# Nanobody substitutions against the ATP synthase epsilon chain

The target is the ATP synthase epsilon chain from Planctomycetota.

Target sequence: MAGLRCNIVTPTDRVLDSEVSYVDLPAWDGQKGVATGAAPFLVRLGPGCLRVEKQDGGSELFLLGGGFAQMNGGVLTILADSATPVSAINAADADKELTNANAEGLKSGTVEMRNAAERRQRLAYARVALARSSRR

Starting nanobody, numbered sequentially along the chain: QLQLVESGGGLVQAGGSLRLSCTASGRTYFMGWFRQGPGKEREFVALIRLSDGSPYYADSVKGRFTISRDNAKNTLYLQMNSLKSEDTAVYYCAASTSGNLLALLEDYWGKGTRVTVSS

Predicted structure:
């Protein structure tokens, strides 16, 4: 078997467990590509878009809520706070969440509160971007 | 500052069992185990969300290792069964005090406990 195994899990669900040809991860410092034979790593994920290329040539897009990813022994494991397939993203709900996240980001507070608001904003922006990319 | 104290490491024969413990000095949201074998990168082993006890395991240990906790003692456990030479590593307890998984890699780490599996 000359593939890459990709597992996407959240605290509540196993969202994907399949052989794939390529994965594009939303690492904390930018997108990171993973192909068959990639060296082992453990990296932080920001909120963002995960792209999975299936062996049949199709692709799947997921909105990740941040987390981390481990590559070891041909298995890429993505542990994320949330993982939403693009087909499950409602554009109107995404626009509303971005508005709410931006409003929350304007409030003063502790460093922890501001960091959480920034994470929420990053996730909301990515959600809108994914919803728009899937429109016809 | 949250402190994490691991214990339970030691020398064990292949096929044997060992139980690791990690006591946290304060409240945590996620806790987990990572390990680093000789000449290898640090790898994720298992984690648990403390609000509901939901566990997740790396494929390499699924079915052999069980993560659990004792809320009253604020202690995390890793029961390791059917040990293999590949399980030889320093095992680190990690914790986050926030509700996000990324913090598990960055917030708080123990000093580690060594597990050696002889063949």
């Amino acid at each position: 078997m000359a593939g890459l195994r990709c597992n996407i899990v959240t605290p509540t669900d196993r969202v994907l467990d399949s052989e794939v040809s390529y994965v594009d991860l939303p690492a904390w410092d930018g997108q990171k590509g993973v192909a068959t034979g990639a060296a082992p790593f453990l990296v932080r994920l920001g909120p963002g878009c995960l792209r999975v290329e299936k062996q049949d040539g199709g692709s799947e897009l997921f909105l990740l809520g941040g987390g981390f990813a481990q590559m070891n022994g041909g298995v890429l494991t993505i542990l994320a706070d949330s993982a939403t397939p693009v087909s499950a993203i409602n554009a109107a709900d995404a626009d509303k969440e971005l508005t709410n996240a931006n409003a929350e980001g304007l409030k003063s507070g502790t460093v922890e509160m501001r960091n959480a608001a920034e994470r929420r904003q990053r996730l909301a922006y990515a959600r809108v971007a994914l919803a728009r990319s899937s429109r016809r | 500052q949250l402190q994490l104290v691991e214990s339970g490491g030691g020398l064990v024969q292949a096929g044997g069992s060992l139980r690791l413990s990690c006591t946290a000095s304060g409240r945590t949201y996620f806790m987990g185990w990572f390990r680093q074998g000789p000449g290898k990168e640090r790898e994720f082993v298992a984690l648990i969300r403390l609000s509901d006890g939901s566990p997740y395991y790396a494929d390499s240990v699924k079915g052999r290792f069980t993560i659990s906790r004792d809320n009253a003692k604020n202690t995390l456990y890793l029961q390791m069964n059917s040990l293999k030479s590949e399980d030889t590593a320093v095992y680190y307890c990690a914790a986050s005090t926030s509700g996000n998984l990324l913090a598990l890699l960055e917030d708080y780490w123990g000093k580690g406990t060594r597990v050696t599996v002889s063949s």

All structures and effects described here come from computational assessment of the interface, and none from experiment.

## A103F

The substitution A103F, in the binder's CDR3 loop, is predicted to be very harmful. Ala103 has no lasting contact with the target, yet with phenylalanine in its place the complex cannot be modelled with confidence. The contacts do not explain this, though the large ring may not fit where a methyl group does. The starting design remains the current lead.

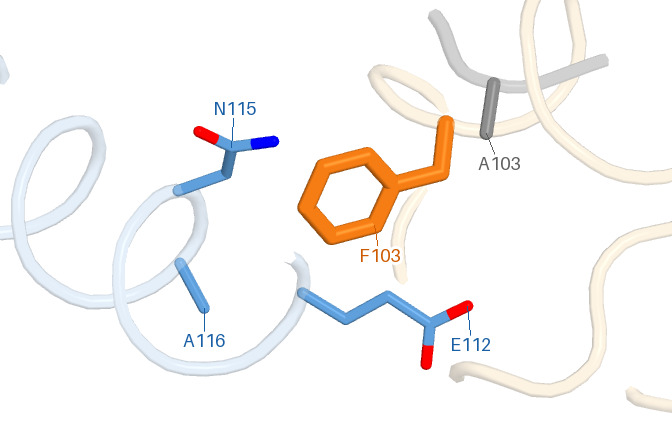
A103F near target Glu112, Asn115 and Ala116, with the old side chain in gray, the new one in orange and target residues in blue. These views use one predicted model apiece and draw its polar contacts as dashes; the text counts only contacts that most of the models share.

## F30W

With F30W in CDR1, predicted binding is weaker. Binder Phe30 rests against target Pro11, a common pairing of an aromatic face with a proline ring. Tryptophan is also aromatic, but the candidate has no reliable placement on the target, which suggests that the larger ring system is a poor fit here. Phe30 is kept.

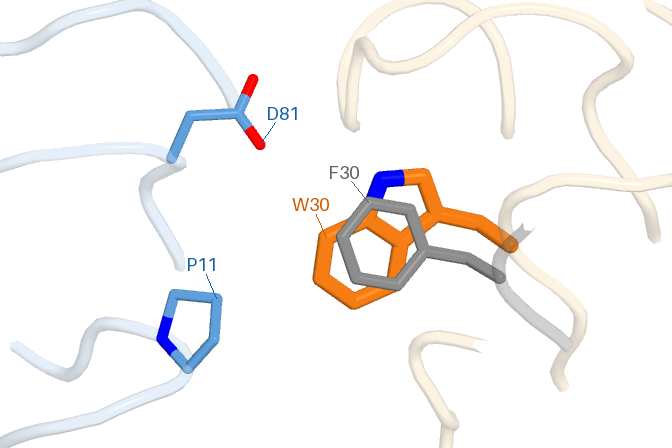
F30W beside target Pro11 and Asp81.

## E106W

Predicted binding becomes much weaker with the CDR3 substitution E106W. In the current lead, binder Glu106 forms a salt bridge with target Arg44. Tryptophan removes the negative charge and adds bulk, and no trustworthy model of the complex results. Loss of the charge pair is a plausible cause, although crowding could contribute. The substitution is dropped.

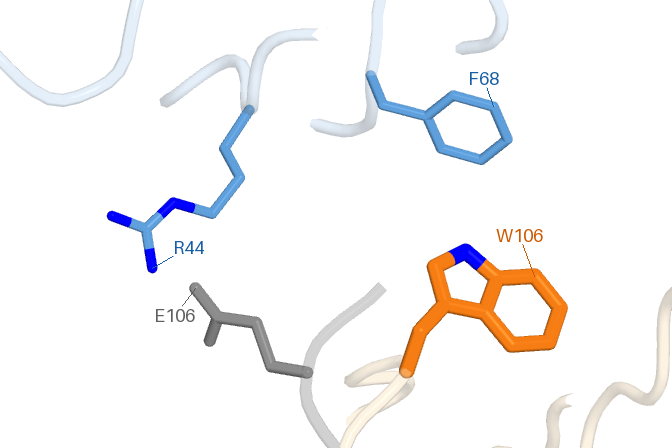
E106W, laid onto the earlier design's pose, with target Arg44 and Phe68.

## N100Q

N100Q, also in CDR3, is predicted to be harmless, with no clear gain. Binder Asn100 only grazes target Asp81 and Arg119. Glutamine carries the same amide one methylene farther out and makes a hydrogen bond to Arg119, which lies in a helix. That bond may do little more than repay the cost of shedding water and ordering a flexible side chain. The current lead keeps Asn100.

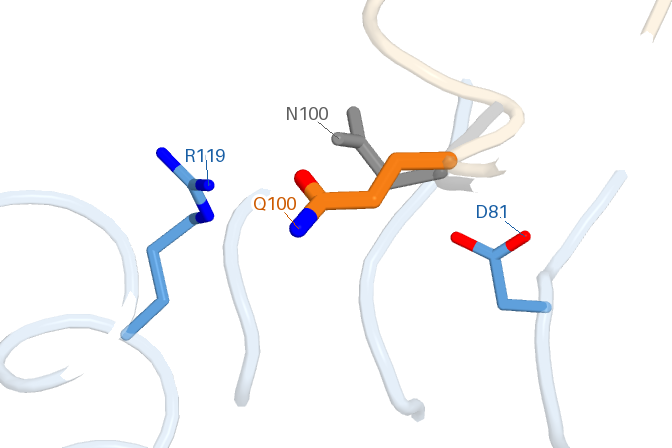
N100Q with target Asp81 and Arg119.

## S54R

The CDR2 substitution S54R is predicted to be helpful. Binder Ser54 makes no consistent contact, whereas Arg54 hydrogen bonds to the backbone of target Pro11 and Thr12 and lies against Thr12. Loops often leave backbone carbonyls exposed, and arginine has both the length and the donor groups to reach them. Binder Phe30 loses its packing against Pro11, but the new bonds appear to outweigh that. This candidate becomes the current lead.

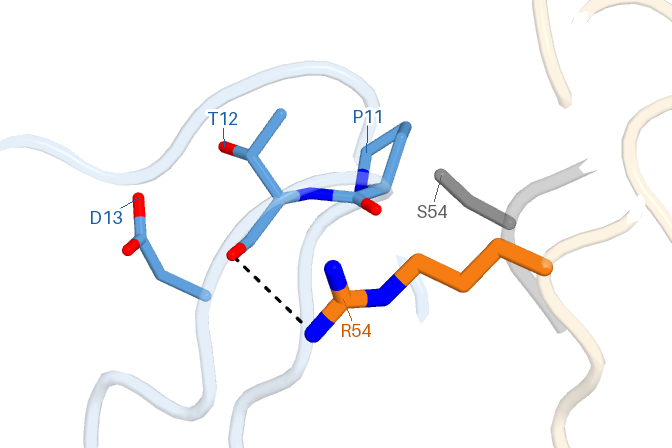
S54R beside target Pro11, Thr12 and Asp13.

## L101M and L105Y

Together, the CDR3 substitutions L101M and L105Y weaken predicted binding. Binder Leu101 nestles against target Leu79, Ala80 and Asp81, with a backbone hydrogen bond to Asp81. Met101 keeps that bond but trades the packing on Asp81 for contact with Pro11. Binder Tyr105 meets target Leu42, Arg44 and Phe68, just as Leu105 does in the current lead.

Elsewhere, binder Leu47 loses contact with target Phe68, so the new shapes may disturb the fit of the hydrophobic surfaces. The effect cannot be assigned to either substitution alone, and neither is carried forward.

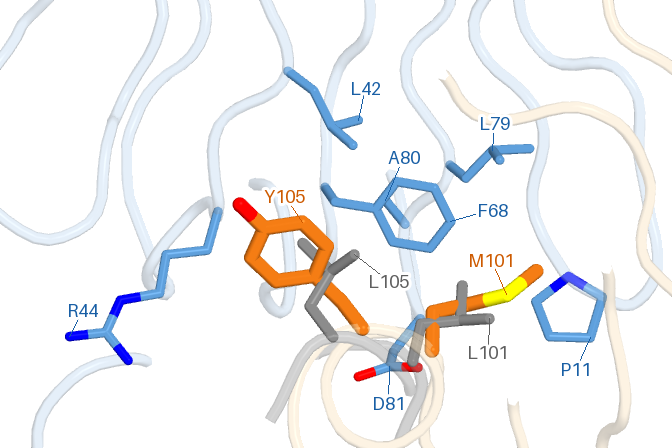
L101M and L105Y among target Pro11, Leu42, Arg44, Phe68, Leu79, Ala80 and Asp81.

## G99Y

G99Y in CDR3 is predicted to be harmful. Binder Gly99 just brushes target Asp81, and Tyr99 finds no stable partner. Binder Arg54 gains some packing against target Pro11, so the contacts offer no clear reason for the decline. One possibility is that the loop accommodates a bulky ring poorly. The current lead is unchanged.

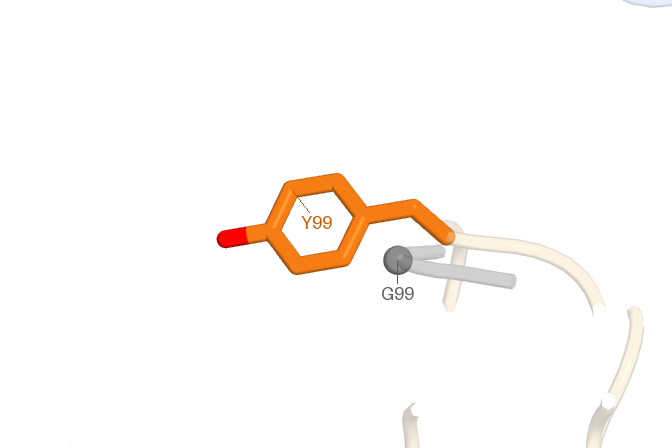
G99Y, with no target residue close enough to be drawn.

## R49A

The candidate carrying R49A in CDR2 has much weaker predicted binding. Binder Arg49 leans on target Pro11, an example of arginine serving as a packing surface as well as a charge. Alanine removes nearly all of that side chain, and the binder's position on the target becomes uncertain. Arg49 may support both this contact and the shape of its own loop, and it is retained.

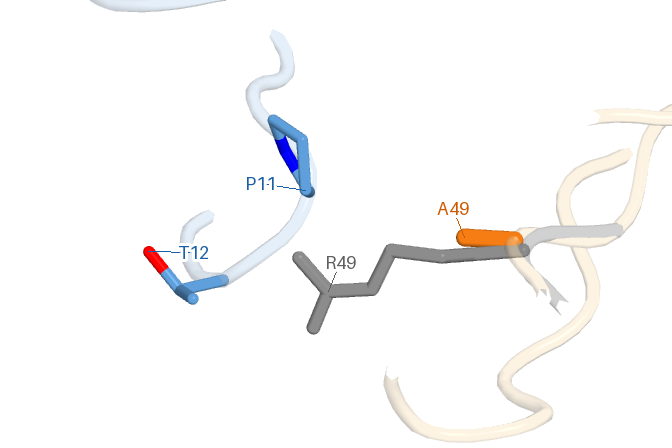
R49A, laid onto the earlier design's pose, near target Pro11 and Thr12.

## R54K and E106L

Combining R54K with E106L is predicted to be very harmful. In the current lead, binder Arg54 bonds to the backbone of target Pro11 and Thr12, while binder Glu106 lies against target Arg44 and forms a salt bridge with it. Lysine keeps the positive charge but lacks arginine's broad, flat set of donors, and leucine cannot form a salt bridge. The candidate yields no dependable complex. This resembles E106W and is consistent with a need for the acid, but the two substitutions are not separated. Both are discarded.

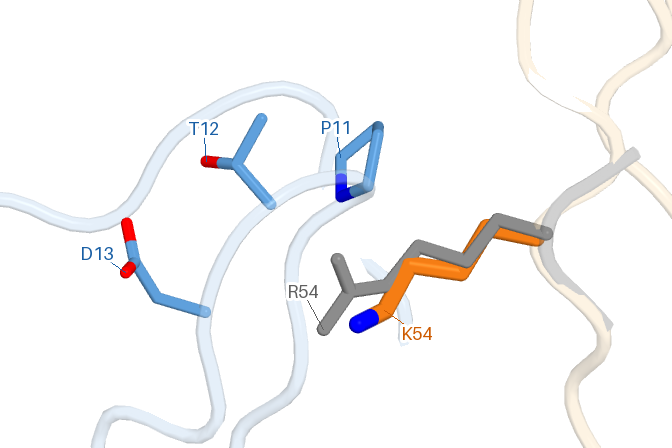
R54K, laid onto the earlier design's pose, with target Pro11, Thr12 and Asp13.

## R54S and G99D

Predicted binding is stronger when R54S is paired with G99D. Back as serine, binder residue 54 gives up its hydrogen bonds to the target loop and only skims Pro11. Binder Asp99 has no persistent target contact, where Gly99 lightly touched Asp81, so the contacts do not account for the gain.

This candidate differs from the starting design only by G99D, however, and it surpasses a design that had already improved on the start. That points to Asp99, which might act through the conformation of CDR3 or through longer-range electrostatics. The current lead now carries Ser54 and Asp99.

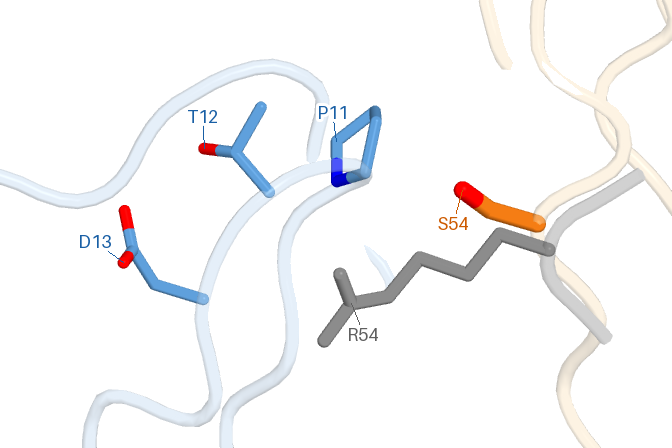
R54S beside target Pro11, Thr12 and Asp13.

## F30H and R49K

The pair F30H and R49K makes predicted binding much weaker. Binder Phe30 has only a glancing contact with target Pro11 in the current lead, and the more polar His30 has none that holds. Lys49 still sits against Pro11 as Arg49 did, and binder Leu105 gains contact with target Arg44. These modest shifts do not explain so large a decline, nor show which substitution is responsible. Phe30 and Arg49 both stay.

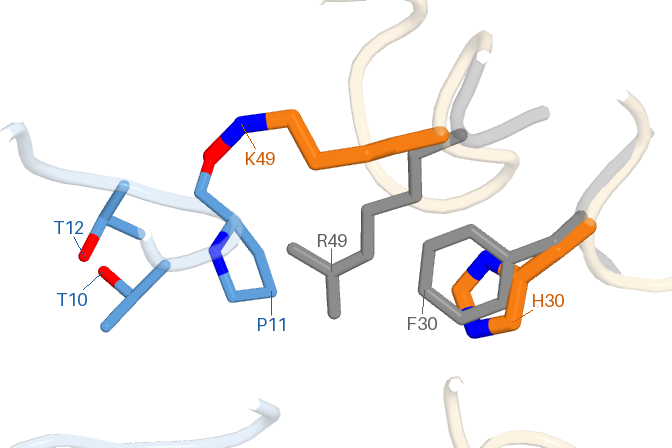
F30H and R49K near target Thr10, Pro11 and Thr12.

## L105I

L105I is predicted to be harmless, leaving the candidate about level with the current lead. Binder Leu105 contacts target Phe68, and Ile105 keeps that contact while also reaching Arg44. The two side chains have the same size and similar hydrophobicity, which probably makes them interchangeable here. The added contact brings no evident benefit, and Leu105 is kept.

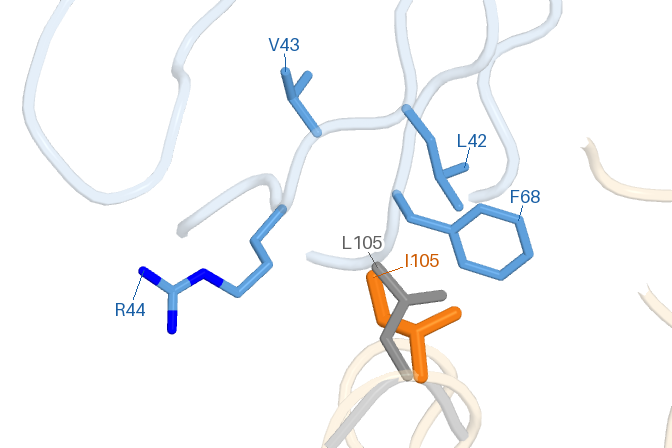
L105I with target Leu42, Val43, Arg44 and Phe68.

## L101Q

With L101Q, predicted binding is far weaker. Binder Leu101 fits against target Leu79, Ala80 and Asp81 and makes a backbone hydrogen bond to Asp81. Glutamine could in principle keep a backbone bond, but it brings a polar amide to a largely nonpolar spot, and no convincing bound arrangement emerges. The hydrophobic side chain probably anchors this part of CDR3, and the current lead retains it.

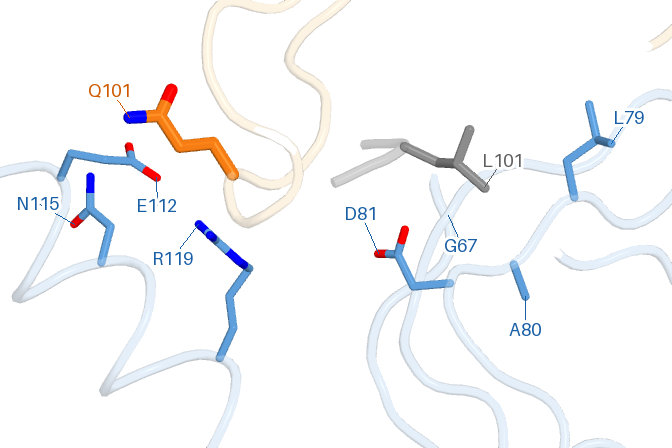
L101Q, laid onto the earlier design's pose, among target residues including Gly67, Leu79, Ala80 and Asp81.

## L105F

The substitution L105F is predicted to be harmful. Binder Phe105 touches target Leu42 and Arg44 as well as Phe68, the partner of Leu105, so wider contact does not mean a better fit. Since isoleucine is tolerated and the candidate containing Tyr105 also fares worse, an aromatic ring may be too large or too rigid for this space. Leu105 stays.

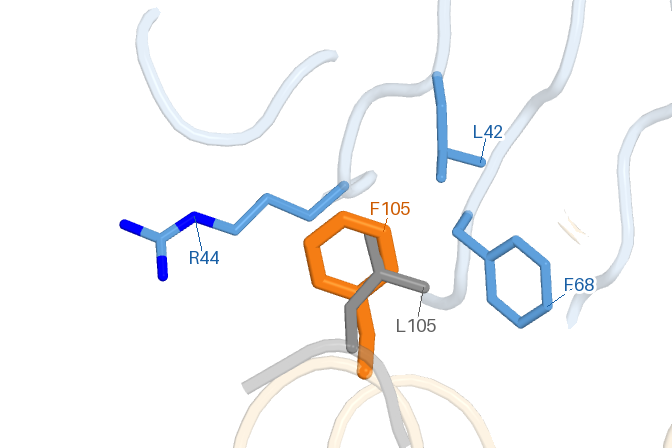
L105F against target Leu42, Arg44 and Phe68.

## R49D

R49D gives weaker predicted binding. The binder is modelled in a different pose, in which Asp49 makes only faint contact with target Leu42 and the packing of Arg49 against Pro11 is gone. Aspartate is both shorter and opposite in charge, and either difference could matter. Together with the alanine and lysine candidates, this suggests a preference for arginine, although lysine is never tested alone. The substitution is not adopted.

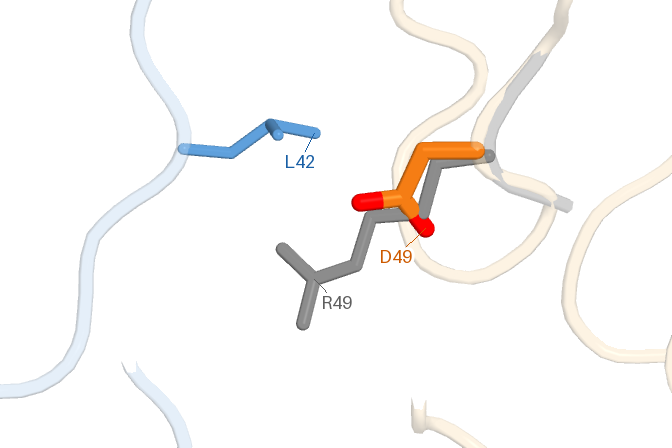
R49D near target Leu42, with the old binder laid onto the new pose.

## S54R alongside Asp99

Made in the current lead with Asp99 present, S54R is predicted to be helpful. Binder Ser54 scarcely reaches target Pro11, while Arg54 again hydrogen bonds to the backbone of Pro11 and Thr12. The same bonds accompany a gain with either glycine or aspartate at binder position 99, which supports them as the cause. This candidate becomes the current lead.

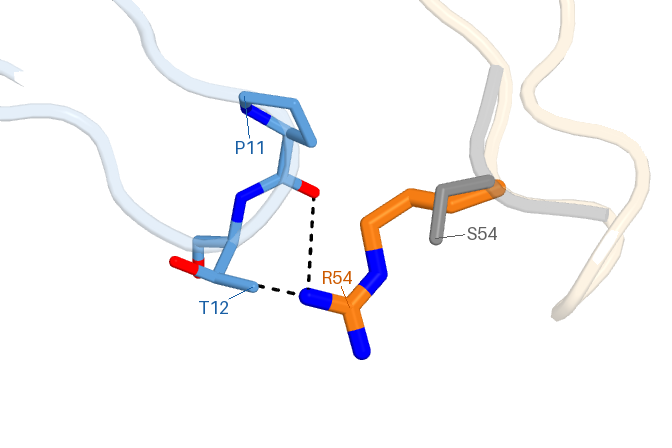
S54R beside target Pro11 and Thr12.

## The design with S54R and G99D

The best design overall carries S54R and G99D. Its predicted binding is much stronger than that of the starting nanobody, and its interface is modelled with moderate confidence.

Final sequence: QLQLVESGGGLVQAGGSLRLSCTASGRTYFMGWFRQGPGKEREFVALIRLSDGRPYYADSVKGRFTISRDNAKNTLYLQMNSLKSEDTAVYYCAASTSDNLLALLEDYWGKGTRVTVSS

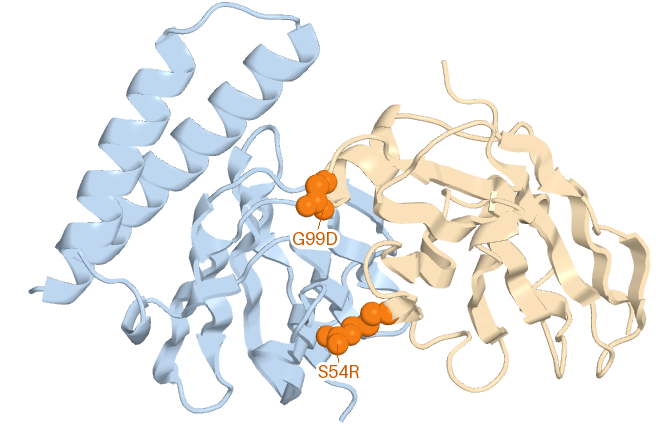
The whole final complex, with the target in pale blue, the binder in pale orange and the side chains that differ from the start as orange spheres.

## What the predictions favor against this target

The predictions favor a hydrophobic binder surface over the target's strands. Binder Phe34 covers target Leu42 and Phe68, binder Phe44 and Leu47 cover Phe68 and Leu79, and binder Tyr56 lies across Val9, Thr77 and Leu79. Binder Glu43 hydrogen bonds to target Asn72, and Phe44 makes a backbone hydrogen bond to target Gln70. None of these binder positions is varied, so their roles rest on the modelled structure alone. The same holds for binder Leu102 against target Trp28 and Arg44, and for a possible repulsion between binder Lys62 and target Arg14.

In the binder's CDR3, the preferred side chains are leucine at 101 against target Leu79 to Asp81, leucine or isoleucine at 105 against Phe68, and glutamate at 106 to pair with Arg44. Aspartate is favored at binder position 99 despite having no steady partner. At the target loop containing Pro11 and Thr12, the models favor binder Phe30 and Arg49 for packing and Arg54 for hydrogen bonds to the backbone.

The predictions argue against a polar residue at binder position 101, loss of the acid at 106 and replacement of Arg49. They also disfavor added aromatic bulk: every candidate with a new or larger ring at binder position 30, 99, 103, 105 or 106 has weaker predicted binding, even where that ring touches more of the target.